Student: What is the target, and where does the binder sit on it?

Tutor: It is isoform 2 of the mammalian AFG2-interacting ribosome maturation factor. The site is a helical surface rich in leucines and bordered by polar and charged residues. A 64-residue minibinder lies against it with two helices. Every structure and outcome here is computed, with nothing measured in a lab.

Student: Here is the target sequence: MAHDQPLLVVQEALRKCFPVVEEQQNLWQSTLQDCSPLLSSLSNLAEQLQAAQSLRFEDVPALRPFPDLQERLRRKQLEAGDVVLDKLAERLATLLKVRNTINSHVEQVFQAYEQHAAVLDIDTVLRPSVVSPSVADMLEWLQDIDRHYGGSYPSSAS

And the starting binder: MIKSSKKIKKFIEKIYDALAPKVVKIKKMLKDIDDDDDDDDDKKFLKRMFRILTDFLELLKNII

Computed backbone of the complex, before any changes:
């Protein structure tokens, strides 16, 4: 048991990381799902603006008594569109924060492992228990998740 | 975990495919707008939409 403290440090880092990663994956998915209606609203607004632009000069007899009505409607549409853009920008910021949070927590686990790698027995790292995967399995899983979100474990740290 | 990753990637590809042609359309609309009025509210809105949607596409592209 000469190396129990380094293994416990790595196991504790893993134990803290997985719940965070799972929560962040759920947040990512729900945030991305929320973007679909926002994107549809923006597409519809862009089409409305293009149509209104082609009618901007018309002498439509029914609208002639109301010369500022079309402009007021257009500005109201743009104001509504800006609200949608604000919401979408917030969603984008959340997605970026999720990626950064996953990357940071995964990196902390690998830093803890690398700090103790010289004293950790490779058989211990590869050995699963009856109730849990090996340390190596859990590290590989975290690396796959981090890579999926566009992150990478720094390979130059060797 | 592999099933979760594949499901997320398929969902992201669906969003990317729906969004990419819209960004191209907005870029064309920006080219058609007169450049002599940078305070044009339509132009300001379309520029902001183009920037935000382009950042969104880039994020999704890095995952796909």
């Amino acid at each position: 048991m000469a190396h129990d403290q380094p293994l416990l440090v790595v196991q504790e880092a893993l134990r803290k990381c997985f719940p965070v990663v799972e929560e962040q994956q759920n947040l990512w998915q729900s945030t991305l799902q929320d973007c679909s209606p926002l994107l549809s609203s923006l597409s519809n607004l862009a089409e409305q603006l293009q149509a209104a632009q082609s009618l901007r000069f018309e002498d439509v007899p029914a609208l002639r008594p109301f010369p500022d009505l079309q402009e007021r409607l257009r500005r109201k549409q743009l104001e509504a569109g800006d609200v949608v853009l604000d919401k979408l920008a917030e969603r984008l910021a959340t997605l970026l924060k999720v990626r950064n949070t996953i990357n940071s927590h995964v990196e902390q686990v690998f830093q803890a492992y690398e700090q103790h790698a010289a004293v950790l027995d490779i058989d211990t790292v590869l050995r699963p228990s009856v109730v849990s995967p090996s340390v190596a399995d859990m590290l590989e899983w975290l690396q796959d998740i981090d890579r999926h979100y566009g992150g990478s474990y720094p390979s130059s740290a060797s | 975990m592999i099933k979760s990753s594949k499901k997320i990637k398929k969902f992201i590809e669906k969003i990317y495919d729906a969004l990419a042609p819209k960004v191209v359309k907005i870029k064309k609309m920006l080219k058609d707008i007169d450049d002599d009025d940078d305070d044009d509210d339509d132009k300001k809105f379309l520029k902001r939409m183009f920037r935000i949607l382009t950042d969104f596409l880039e994020l999704l592209k890095n995952i796909i």

Each round edits the best design so far, the reference. What happens with D42N + M49H, both in the binder's second helix?

Tutor: The pair ranks worse and is dropped. Binder Asp42 forms a salt bridge with target Arg74, and Met49 packs against target Leu42 and Leu85. The edits remove a charge and put a polar ring beside leucines, but the new pose is too uncertain to interpret, and neither can be blamed alone.

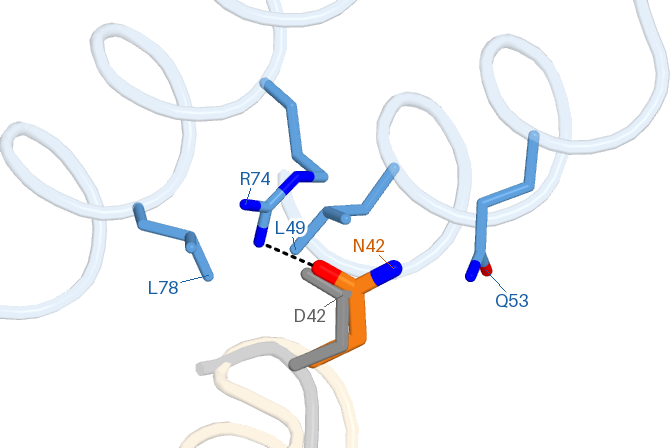
D42N near target Leu49, Gln53, Arg74 and Leu78, with the old side chain gray, the new one orange and target residues blue. Throughout, dashed lines are the polar contacts of just the one model drawn; some don't hold up in repeat predictions, and the text doesn't count them.

Student: What about S5R + F11A in the first helix?

Tutor: The ranking holds level, so the starting design stays. Binder Arg5 rests against target His148, which serine only grazes, while Ala11 gives up phenylalanine's contacts with target Leu32 and Gln33. A gain may offset a loss, or both may matter little.

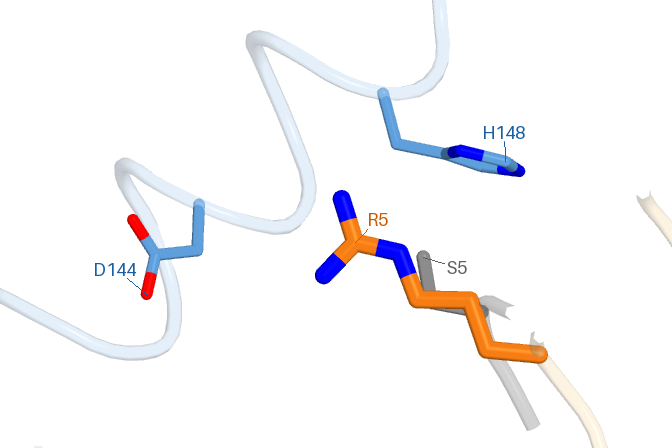
S5R beside target Asp144 and His148.

Student: And D42F?

Tutor: Predicted binding is stronger, and this becomes the reference. Binder Phe42 packs against target Leu49 and Gln53. The aspartate's salt bridge goes, but binder Asp40 now pairs with target Arg74. The design probably benefits from covering nonpolar surface while keeping that arginine partnered.

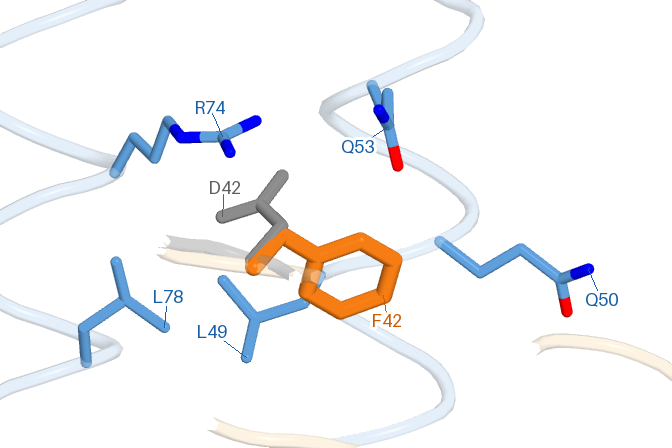
D42F among target Leu49, Gln50, Gln53, Arg74 and Leu78.

Student: How does F42Y compare?

Tutor: It ranks about the same, and we keep phenylalanine. Tyrosine meets the same target residues, Leu49 and Gln53, suggesting that the ring does the work and the hydroxyl adds little.

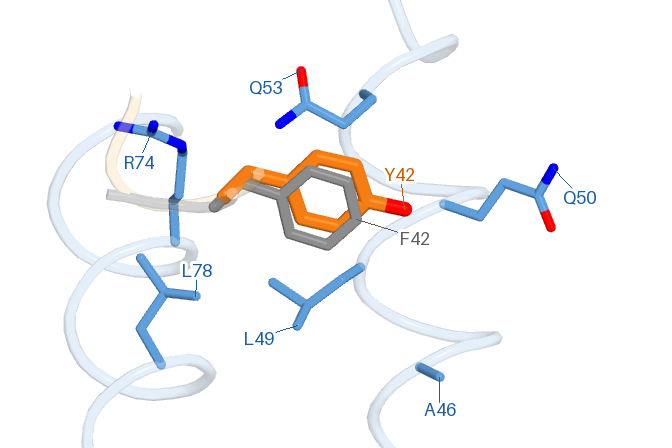
F42Y near target Leu49, Gln53, Arg74 and Leu78.

Student: What does R48E do in the second helix?

Tutor: It is strongly disfavored by the calculation and discarded. Binder Arg48 makes salt bridges to target Asp82 and Asp86 and lies against Leu85. With glutamate, no reliable pose emerges. Repulsion from the two aspartates is the likely cause.

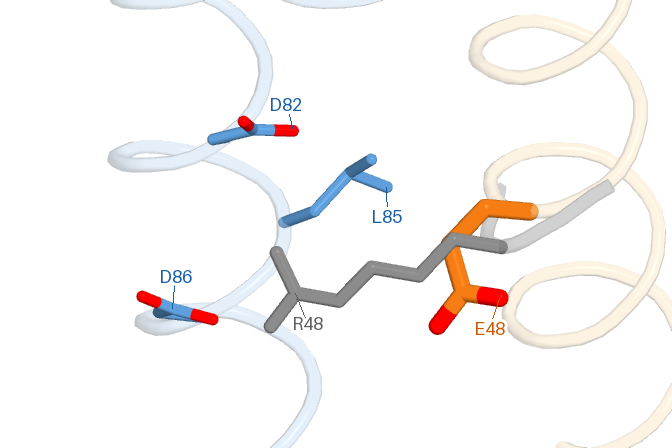
R48E facing target Asp82, Leu85 and Asp86.

Student: And I8E, early in the first helix?

Tutor: This ranks better and is carried forward. Binder Ile8 only brushes target Gln29 and His148, whereas glutamate hydrogen-bonds to target Trp28, whose ring NH is a good donor. A specific polar contact seems to suit this spot. Elsewhere, binder Leu53 gains target Leu42, and binder Phe56 loses target Leu32.

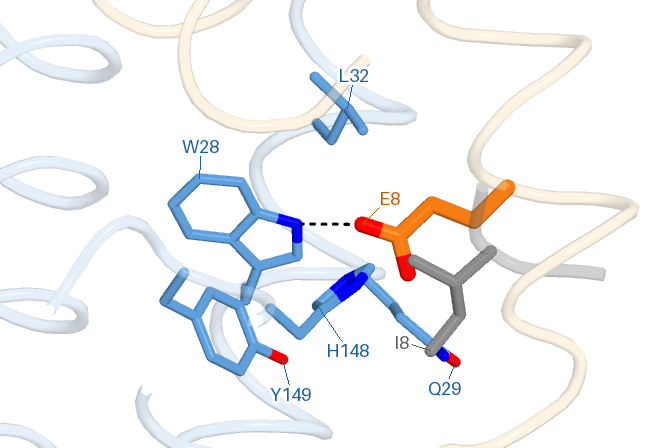
I8E near target Trp28, Gln29, Leu32 and His148.

Student: What follows from E8D?

Tutor: The calculation favors it, making it the new reference. Binder Asp8 keeps the hydrogen bond to target Trp28 and adds a bond and packing with His148. Binder Ser5 also bonds to that histidine, although binder Asp41 loses its salt bridge to target Arg75. The shorter side chain apparently places the carboxylate where both rings can reach it.

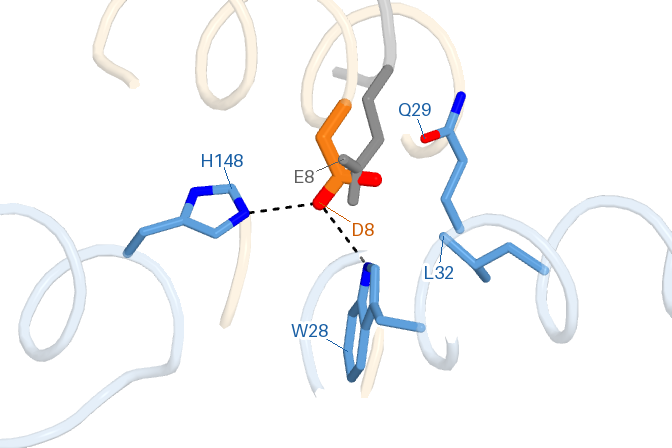
E8D with target Trp28, Gln29, Leu32 and His148.

Student: How does S5T + K22I fare in the first helix?

Tutor: It ranks better, and both edits stay. Binder Thr5 still touches target His148, and binder Ile22 still touches target Ser43, but each loses its predecessor's hydrogen bond. Meanwhile, in the binder's N-terminal loop, Ile2 gains target Val21 and Glu22, and the Lys3 backbone bonds to target Gln25. That closer fit might contribute, but neither edit can take the credit alone.

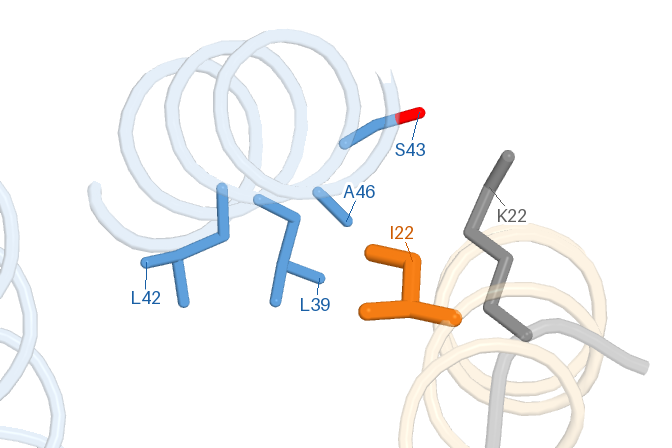
K22I near target Leu39, Leu42, Ser43 and Ala46.

Student: What about M1I + I15R, in that loop and the first helix?

Tutor: Predicted binding is much weaker, so the reference stands. Binder Ile15 packs against target Ser36 and Leu39, while arginine makes only glancing contact. Ile1 lacks the backbone hydrogen bond from Met1 to target Glu22, and the loop's newly gained contacts vanish. A charge may fit poorly beside target Leu39, though the pair leaves that unproven.

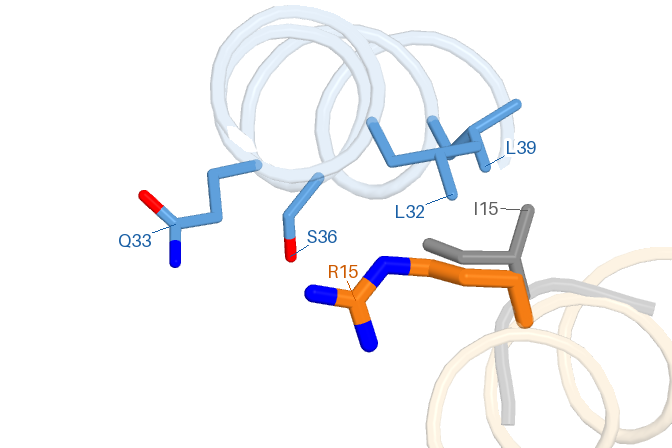
I15R near target Leu32, Gln33, Ser36 and Leu39.

Student: And D8L?

Tutor: It ranks worse, and Asp8 stays. Leucine still touches target His148, but cannot make aspartate's hydrogen bonds to it or to Trp28. Binder Ile15 also loses target Ser36 and Leu39. Together with the isoleucine and glutamate results, this suggests that position 8 wants a hydrogen-bond acceptor.

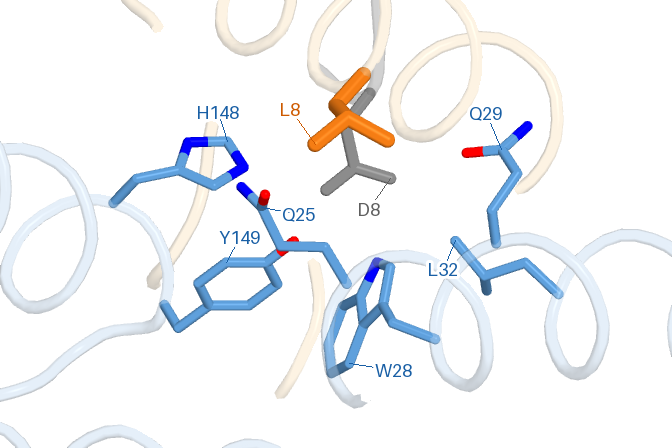
D8L near target Trp28, Gln29, Leu32 and His148.

Student: What comes of M1K + F11L?

Tutor: The ranking is essentially unchanged, and neither is kept. Binder Lys1 loses the backbone bond to target Glu22. Leu11 retains phenylalanine's contacts with target Leu32 and Gln33 and adds Gln29, so an aromatic ring seems optional there.

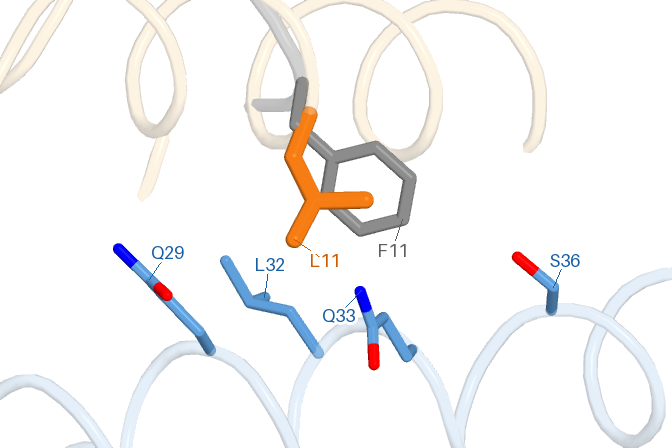
F11L beside target Gln29, Leu32, Gln33 and Ser36.

Student: And K3N, in the N-terminal loop?

Tutor: It comes out about even and is set aside. Binder Lys3 hydrogen-bonds to target Gln25 and Asn26, while asparagine has no lasting partner. Binder Ile2 also loses target Phe18, Val21 and Glu22. These loop contacts look dispensable, which weakens them as an explanation for the earlier shifts.

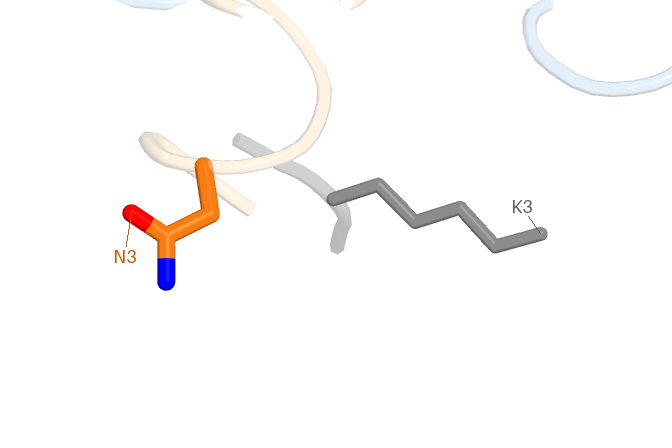
K3N, with the old binder laid onto the new pose and no target residue close enough to draw.

Student: What does I33A do, late in the first helix?

Tutor: It makes no clear difference, so isoleucine stays. Binder Ile33 only skims target Gln53, and alanine has no consistent contact. There is probably little to lose at this edge.

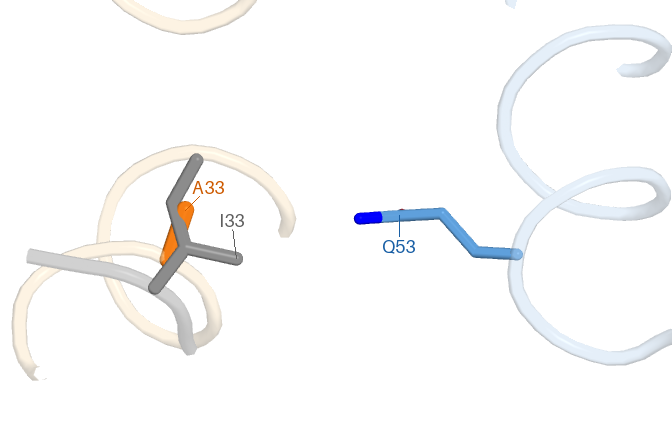
I33A near target Gln53.

Student: And D32T next door?

Tutor: The two versions rank alike, and the reference is unchanged. Binder Thr32 hydrogen-bonds to target Gln53, which aspartate hardly reaches. A bond at the rim may simply replace one with water.

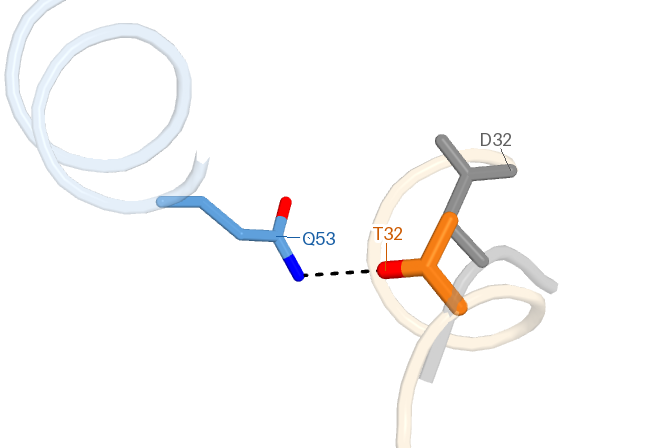
D32T near target Gln53.

Student: How about I2L in the N-terminal loop?

Tutor: Predicted binding is similar, and we keep isoleucine. Both side chains nestle against target Phe18, Val21, Glu22 and Ile145, so this mostly nonpolar patch appears to accept either shape.

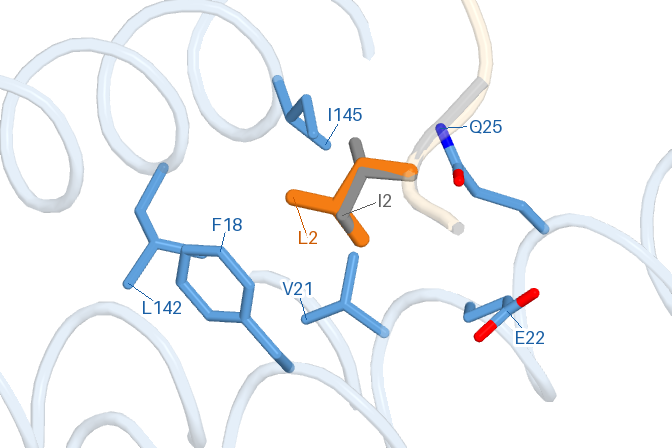
I2L among target Phe18, Val21, Glu22 and Ile145.

Student: What happens with R48K?

Tutor: It ranks level with the reference, which retains arginine. Binder Lys48 preserves the salt bridges to target Asp82 and Asp86 and the packing against Leu85. Set beside the glutamate result, this points to positive charge as the important feature.

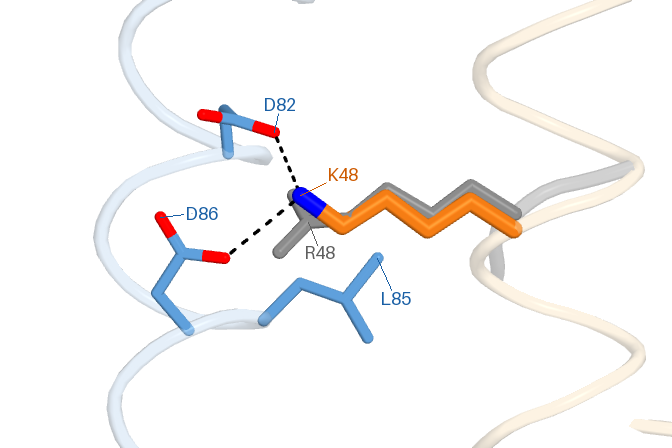
R48K facing target Asp82, Leu85 and Asp86.

Student: And M49S beside it?

Tutor: The calculation has no clear preference, so methionine stays. Binder Ser49 keeps target Leu85 but loses target Leu42, and several first-helix contacts rearrange. A small polar residue is evidently tolerated, so polarity alone at position 49 is unlikely to explain the D42N + M49H result.

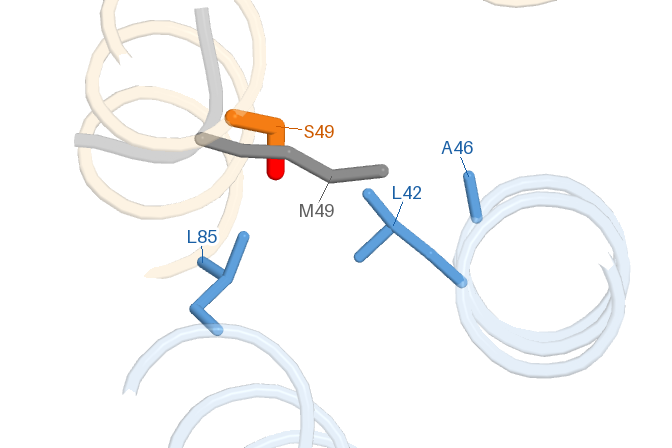
M49S near target Leu42, Ala46 and Leu85.

Student: What about M1N?

Tutor: It ranks about the same and is not adopted. Binder Asn1 makes the same backbone hydrogen bond to target Glu22 as methionine, a bond that needs no particular side chain. This tolerance hints that I15R drives the drop with M1I + I15R, although neither is tested alone.

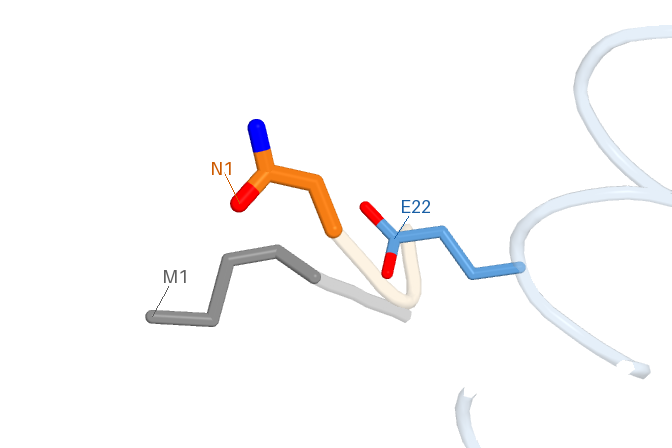
M1N beside target Glu22.

Student: Which design is best overall?

Tutor: The one carrying S5T + I8D + K22I + D42F. It ranks far better than the start, and its interface is predicted with confidence.

Its sequence is: MIKSTKKDKKFIEKIYDALAPIVVKIKKMLKDIDDDDDDDDFKKFLKRMFRILTDFLELLKNII

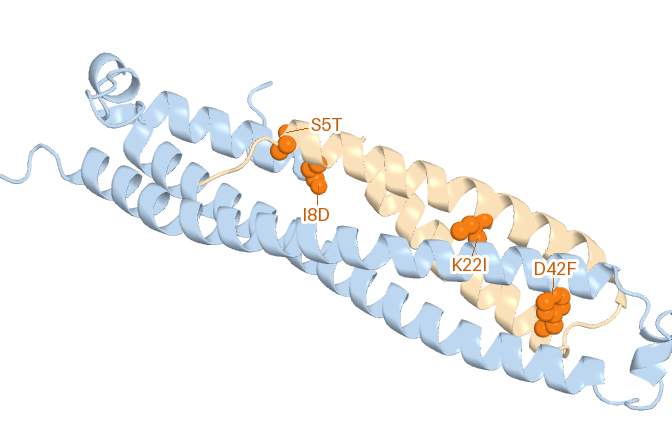
The whole final complex, with the target pale blue, the binder pale orange and side chains that differ from the start as orange spheres.

Student: So what does this target want from a binder?

Tutor: The predictions favor a nonpolar core with well-placed polar partners. Binder Phe45, Ile52, Phe56 and Leu59 cover a strip that includes target Leu78, Leu85, Leu88, Leu92 and Leu95, while binder Ile12, Ile15 and Leu19 cover target Leu32 and Leu39. That picture rests mainly on modelled contacts, since of these only Ile15 is edited.

The clearest preferences are at three binder positions. Position 8 favors an acceptor for target Trp28 and His148, with aspartate ahead of glutamate. Position 42 favors an aromatic ring, phenylalanine or tyrosine, against target Leu49. Position 48 favors arginine or lysine opposite target Asp82 and Asp86. Thr5 and Ile22 are favored as a pair, while the N-terminal loop and positions 11, 32 and 33 look fairly tolerant.

The predictions argue against a negative charge at 48, an aliphatic side chain at 8 and, less certainly, arginine at 15.